# A nanobody against RNA polymerase subunit sigma-24

Target, bacterial RNA polymerase subunit sigma-24: MNFTDNIPDDVSVINNTLRGNINSFEILIDRYQDHVSRIVRNHVPRDEAPEVAHDTFVRAYQSLGGFKGTGPFKHWLAKIAIRCCHDFWRGYYQNRENLAGPLPDECRDWVDHCLSDQSAEQEAARVEARDLLQWALGQLSASERTVLTLTHLNEYSAAEAAELLDWSVIRIKVQAHRARKKLRKILAEILPQGIA

Starting nanobody, numbered sequentially along the chain: QVQLQESGGGLVQAGGSLRLSCAVSGSGVAVFFTDWYRQAPGKQRELVASLMGSRPSDYADSVKGRFTITRDNAKNTVYLQMNSLKPEDTAVYYCHALALSPQPIQPRYHYWGQGTQVTVSS

Backbone model:
Amino acid sequence: MNFTDNIPDDVSVINNTLRGNINSFEILIDRYQDHVSRIVRNHVPRDEAPEVAHDTFVRAYQSLGGFKGTGPFKHWLAKIAIRCCHDFWRGYYQNRENLAGPLPDECRDWVDHCLSDQSAEQEAARVEARDLLQWALGQLSASERTVLTLTHLNEYSAAEAAELLDWSVIRIKVQAHRARKKLRKILAEILPQGIA
Amino acid sequence: QVQLQESGGGLVQAGGSLRLSCAVSGSGVAVFFTDWYRQAPGKQRELVASLMGSRPSDYADSVKGRFTITRDNAKNTVYLQMNSLKPEDTAVYYCHALALSPQPIQPRYHYWGQGTQVTVSS
């Protein structure tokens, strides 16, 4: 590719890939890895996120012939990422011994500190607050976590989330509300004040 | 068929630097995902750095700011630049690649190198 503004659109890259130029698929990986990573990091534990992101692109490649071009590739890819996150949590819940256990004692004081929003300069405190949030998200159902992640962490509108999940807008709003209430209840069990 | 050959390991004093190389050879598949893992004695193997496509995608928190993963397409080689080394970085370092077939219905292929020892003395 030369230095001019000859940046191929998604459809032409997809068609080249399907014709056997598999190296063209790297263009889609480079173009969309930040998008996929945002979805995955907000949906699964940090230590699992790289593998789920890899799986997303592998599944996208394997399913590429099924992309009809009726909507943006970015949204089609997001559906695959969400399914990969669902599959991760479905396997996790089938192994009931791997359900998130009690919050470790060393995290409780740290969570209070991070949620008070006074620890901007403490990098370790931010990392542990993120881990606690991931643990709490792990207590939600796959549907609850997905809708909350889409609408509040990935900043999709209710209409966009409805399209991605093939749900009604009303169902998105109801499930997001329920997911937020459940998450607040889970976090309240480990915090000294009712944070909301 | 992909083969991975690591090199560049060795003994270094704390605070020093090493650059690991992973030479990727073979044909018939495309390698889009290359990672470095490490395994310390008595510990589970852990991800150190990931390269997704042509760009770095992740680093372990313990190595952020000290390690850099890069790719040289001309040499078909992936590097791990390790700076400010600490004794806890002592491990066998493994290159891993996930390759895809030109035919989309084929399974993905995982390839591992033999490992290279990195030892950081205090």
């Amino acid at each position: 590719m030369n230095f001019t503004d000859n940046i191929p659109d998604d459809v032409s890259v997809i068609n080249n890939t399907l014709r056997g130029n598999i190296n063209s698929f790297e263009i889609l990986i480079d173009r969309y890895q930040d998008h996929v990573s945002r979805i995955v990091r907000n949906h699964v534990p940090r230590d699992e996120a790289p593998e789920v992101a890899h799986d997303t692109f592998v599944r996208a490649y394997q399913s590429l012939g099924g992309f009809k071009g009726t909507g943006p590739f970015k949204h089609w890819l997001a559906k695959i990422a969400i399914r990969c996150c669902h599959d991760f949590w479905r396997g996790y819940y089938q192994n009931r011994e791997n359900l998130a256990g009690p919050l470790p004692d060393e995290c409780r004081d740290w969570v209070d500190h991070c949620l008070s929003d006074q620890s901007a300069e403490q990098e370790a405190a931010r990392v542990e607050a993120r881990d606690l949030l991931q643990w709490a998200l792990g207590q939600l159902s796959a549907s609850e976590r997905t809708v909350l992640t889409l609408t509040h962490l990935n900043e999709y509108s209710a209409a966009e989330a409805a399209e991605l999940l093939d749900w009604s807008v009303i169902r998105i709003k109801v499930q997001a509300h329920r997911a937020r209430k459940k998450l607040r209840k889970i976090l309240a069990e480990i915090l000294p004040q009712g944070i909301a | 068929q992909v083969q991975l050959q690591e090199s560049g390991g060795g003994l270094v004093q704390a605070g020093g630097s090493l650059r690991l190389s992973c030479a990727v050879s073979g044909s018939g598949v495309a390698v889009f995902f290359t990672d470095w893992y490490r395994q310390a004695p008595g510990k589970q193997r852990e991800l150190v750095a990931s390269l997704m496509g042509s760009r770095p995608s992740d680093y372990a928190d313990s190595v952020k700011g000290r390690f850099t993963i890069t790719r040289d397409n001309a040499k078909n080689t992936v590097y791990l630049q390790m700076n400010s080394l600490k004794p806890e970085d002592t491990a066998v370092y493994y290159c891993h690649a996930l390759a895809l077939s030109p035919q989309p219905i084929q399974p993905r292929y995982h390839y591992w190198g033999q490992g290279t020892q990195v030892t950081v003395s205090s």

All structures here, and the effect of every substitution, are inferred from computation rather than measured.

## The aromatic pair in CDR1

The first mutant, F33Y/S101L, shows a large predicted loss against its parent, the best design so far. In the parent, F33 lies against target I29, H54 and F57, and the backbone of S101 hydrogen-bonds to target Y61. The mutant has no reliable modelled placement. A hydroxyl may be hard to bury in that largely nonpolar patch, but either substitution could be responsible.

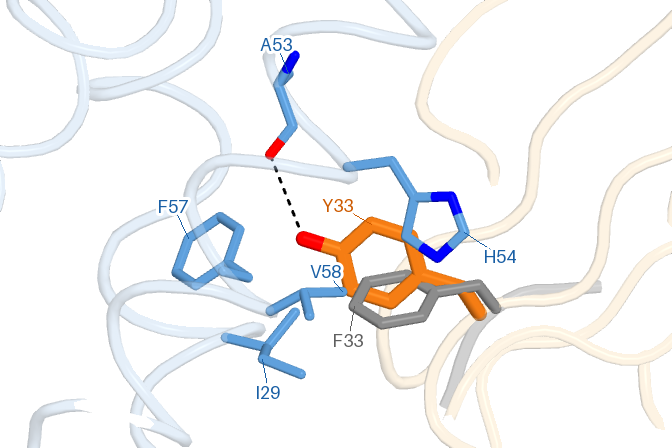
F33Y near target I29, H54 and F57, with the old side chain gray, the new one orange and target residues blue. The close-ups each come from a single predicted structure, whose polar contacts are dashed; only those that persist from model to model count as bonds in the text.

F32L is expected to reduce affinity sharply. The parent's ring spans target I22, N23, F25, E26 and I29, whereas with leucine the complex cannot be placed with confidence. Leucine is hydrophobic too, so the site probably needs the size and flat face of the ring.

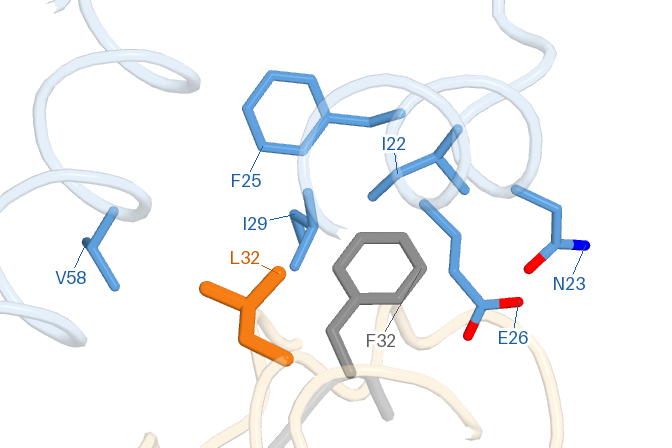
F32L laid onto the parent's pose, among target I22, N23, F25, E26 and I29.

## CDR3 along target V58, Y61 and Q62

With P102V, predicted affinity is essentially unchanged. Proline only grazes target I22 and Y61, while valine rests on I22 and makes a backbone hydrogen bond to Y61. The binder also shifts, and the new contacts bring no net benefit, so the parent stays.

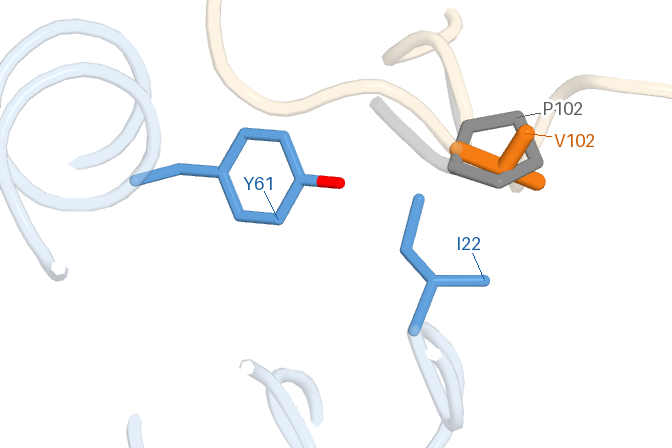
P102V beside target I22 and Y61.

L100Q/S101E underperforms badly in silico. Parent L100 covers target V58 and Y61, next to the S101 backbone bond, and the mutant finds no dependable binding position. Polar and charged groups plausibly suit this hydrophobic surface poorly, though their effects cannot be separated.

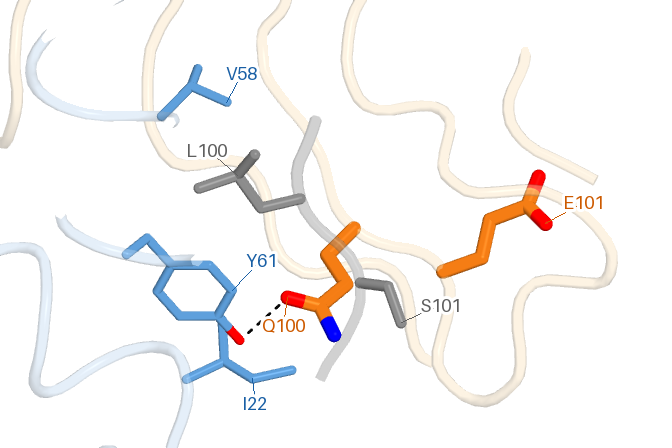
L100Q/S101E near target I22, V58 and Y61.

L98F/S101G performs about as well as the parent in silico and is not kept. L98 only brushes target H54 and V58, whereas F98 sits against V58. G101 loses the bond to target Y61. Elsewhere, F32 trades target N23 and E26 for Y61, F33 trades target I29 for V58, and binder S50 gains a hydrogen bond to target H54. These changes may simply cancel.

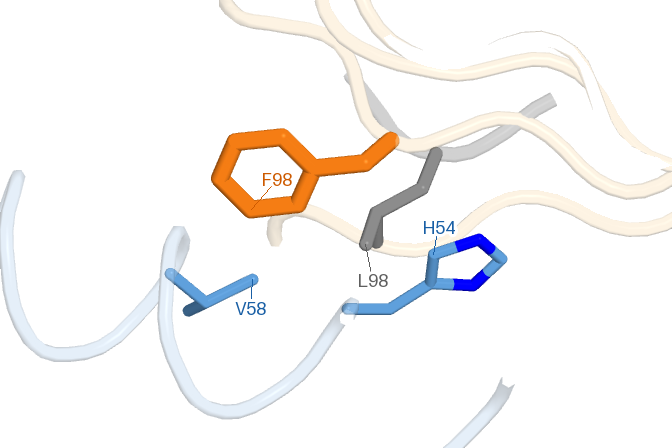
L98F beside target H54 and V58.

For S101D, predicted affinity decreases. Aspartate makes no lasting contact, the backbone bond to target Y61 disappears, and the binder adopts another pose. The glycine mutant lost that bond without a net penalty, so the added charge or an altered loop shape may matter more.

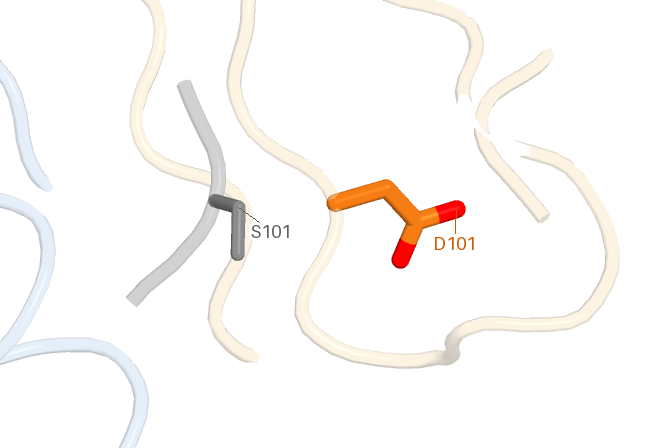
S101D, with the parent laid onto the mutant's pose.

P104R/P107G is expected to enhance affinity and becomes the new parent. P104 had no stable contact, but R104 lies against target Y61 and hydrogen-bonds to the backbone of target Q62. Position 107 only skims Q62 before and after. Removing two prolines may also let CDR3 settle more comfortably, and neither substitution can take the credit alone.

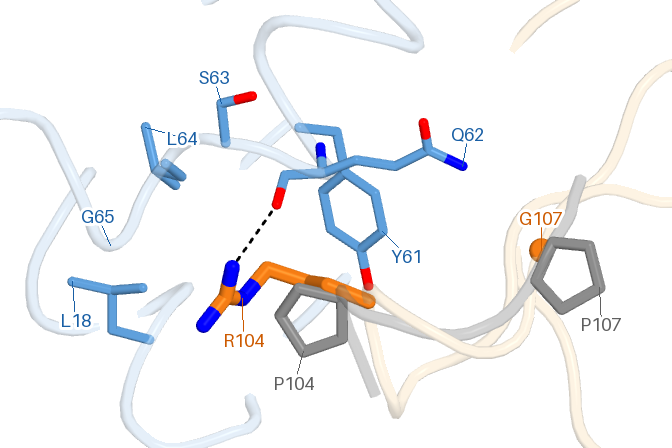
P104R/P107G near target Y61, Q62 and neighboring residues.

## Positions 29 and 54 in CDR1 and CDR2

V29F leaves predicted affinity about level and is set aside. Neither side chain holds a contact with the target, so the extra hydrophobic surface apparently has nothing to bury itself against.

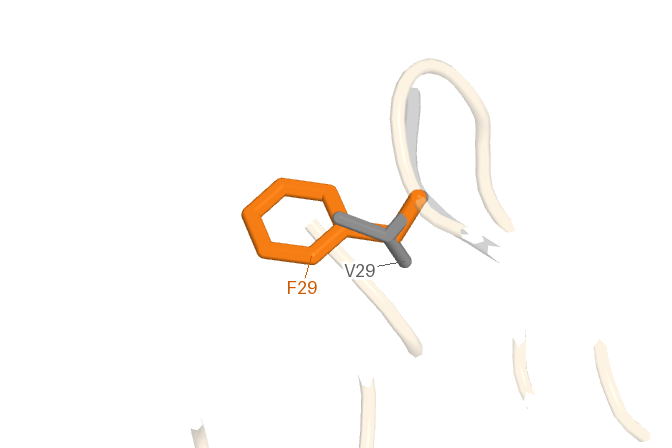
V29F, with no target residue close enough to draw.

S54Y brings a large predicted loss. Serine hydrogen-bonds to target D30 through both its backbone and its side chain. With tyrosine, the binder takes a different pose, in which the ring meets target H113. Tyrosine keeps a hydroxyl but holds it much farther out, probably too far to reproduce serine's compact arrangement.

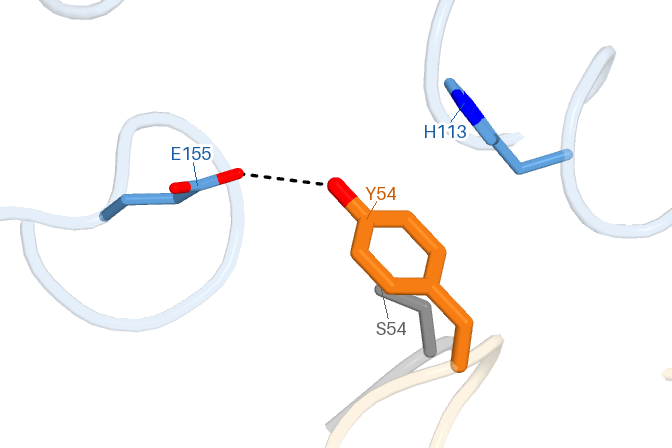
S54Y near target H113 and E155, with the parent laid onto the mutant's pose.

## Position 34 and the middle of CDR3

T34M/Q103E gives no appreciable predicted change, and the parent is retained. Neither position engages the target steadily before or after substitution, which is consistent with the neutral result.

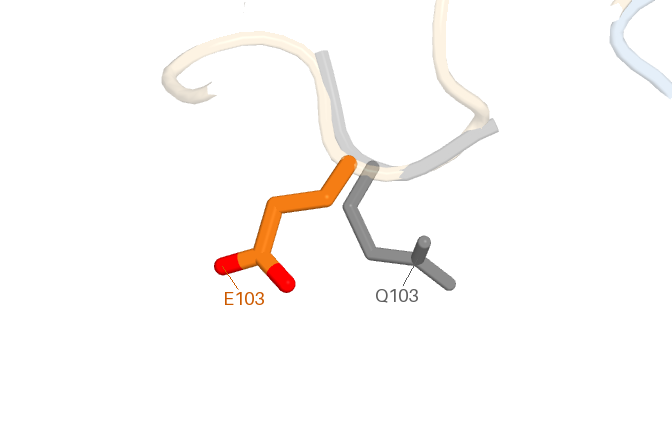
Q103E, with no target residue within drawing range.

S101V underperforms the parent in silico. The backbone bond to target Y61 gives way to a glancing contact, and binder M52 loses its contact with target I29. Valine branches close to the backbone and may distort the loop. Among the replacements tried here, only glycine, paired with L98F, avoids a predicted loss.

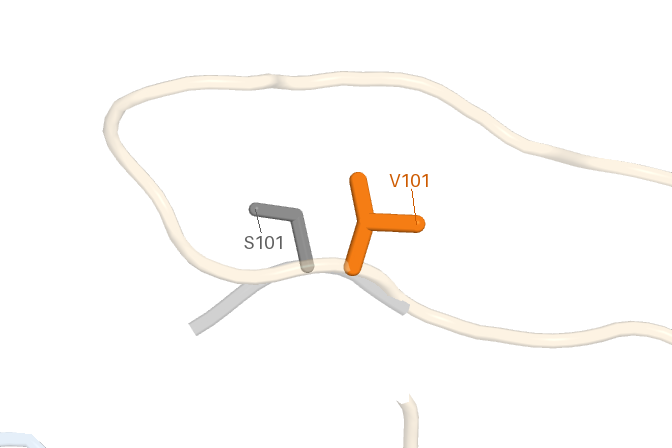
S101V, with no target residue near enough to show.

With R104N, predicted affinity increases, and this mutant is carried forward. Asparagine gives up arginine's contacts with target Y61 and Q62 and makes no steady ones of its own, while F33 loses target I29. The contacts do not explain the gain. Arginine is evidently dispensable, and the benefit at this position may come from loop conformation.

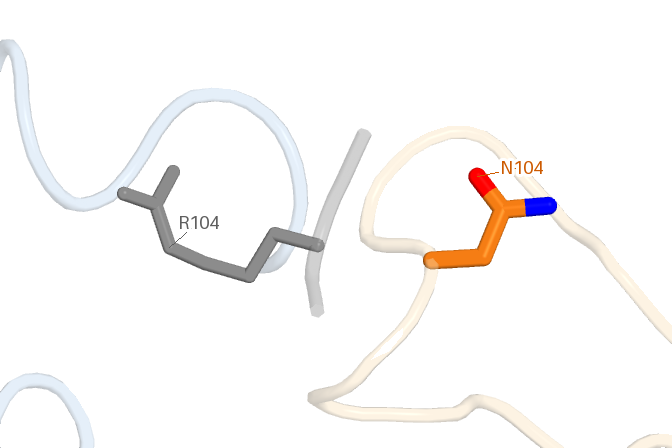
R104N, with the parent laid onto the mutant's pose.

Q103E, now on its own, is expected to reduce affinity greatly. Neither glutamine nor glutamate holds a target contact, yet the pose changes, so no lost bond at this position accounts for the result. The same substitution was tolerated alongside T34M when position 104 was arginine. That neighboring positive charge may have offset the glutamate, although a role for M34 cannot be excluded.

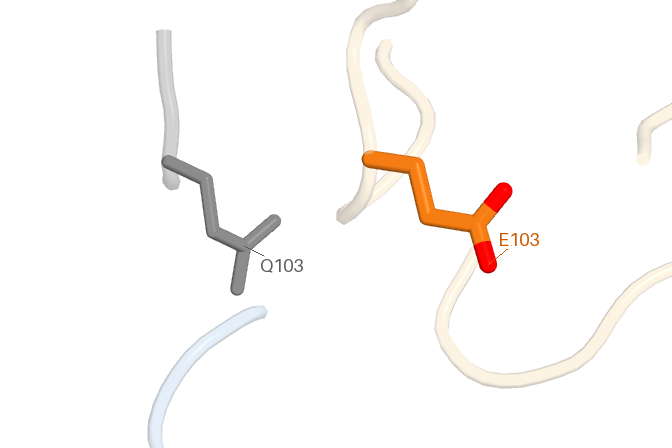
Q103E, with the parent laid onto the mutant's pose.

## CDR2 and CDR3 near target D34 and D55

P56L produces a steep predicted loss. Proline makes only slight contact with target Q33, but the leucine mutant has no trustworthy modelled pose. Proline's rigid backbone may position the neighboring S54 and R55, which engage target D30 and D34.

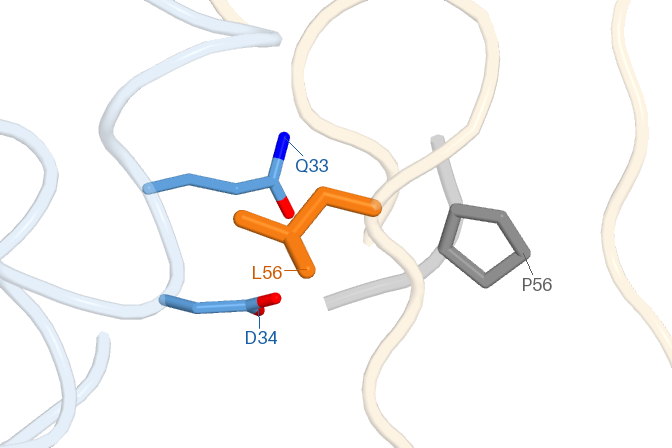
P56L laid onto the parent's pose, near target Q33 and D34.

For R108M, predicted affinity falls far below the parent's. Arginine forms a salt bridge with target D55 and lies against target V58, despite the nearby positive charge of target R59. Methionine keeps only the V58 contact. The binder shifts, and further contacts go: R55 against target D30, L100 against target V58, and the I105 backbone bond to target Q62. The salt bridge therefore seems to anchor more than its immediate surroundings.

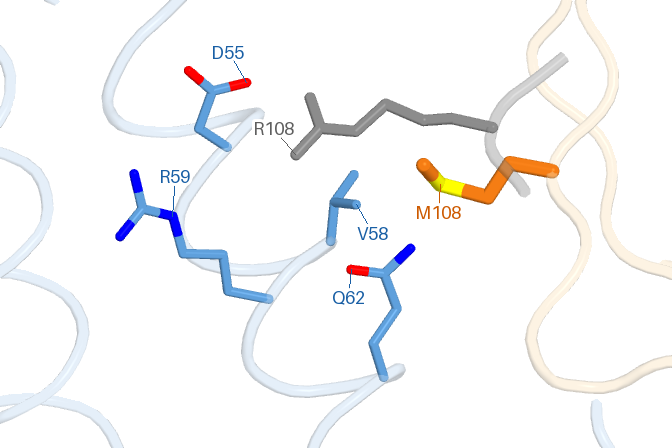
R108M among target D55, V58, R59 and Q62.

## What the target asks of a binder

The best design is the R104N mutant, which differs from the start by P104N/P107G. It far outperforms the starting nanobody in silico, and its interface is modelled with confidence.

Final sequence: QVQLQESGGGLVQAGGSLRLSCAVSGSGVAVFFTDWYRQAPGKQRELVASLMGSRPSDYADSVKGRFTITRDNAKNTVYLQMNSLKPEDTAVYYCHALALSPQNIQGRYHYWGQGTQVTVSS

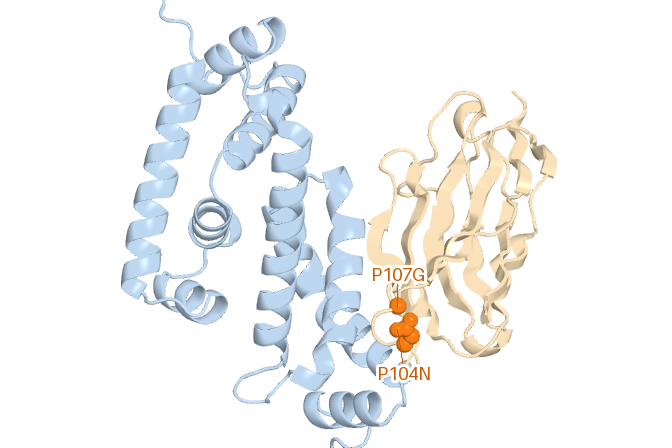
The final complex, with the target pale blue, the binder pale orange and the side chains that differ from the start as orange spheres.

The predictions favor a hydrophobic center against the target's helices. Binder F32 supplies an aromatic ring for target I22, F25, E26 and I29. F33 and M52 cover target H54 and F57, and L100 covers target V58 and Y61. Of these, only F32 was substituted alone.

Around that center, they favor well-placed polar groups: a small hydrogen-bonding serine at binder position 54 for target D30, and arginine at 108 for target D55. Binder R55, D61 and R71 form salt bridges with target D34, R46 and E26, respectively, though none was varied. In CDR3, the preferred loop has N104 and G107, with the backbones of I105 and Q106 hydrogen-bonding to target Q62.

The modelled results argue against leucine at binder positions 32 and 56, a bulky ring at 54, aspartate or valine at 101, glutamate at 103 beside N104, and loss of the positive charge at 108. Extra contacts alone do not ensure a predicted gain, and residues that hardly meet the target can still matter, probably by shaping the loops that do.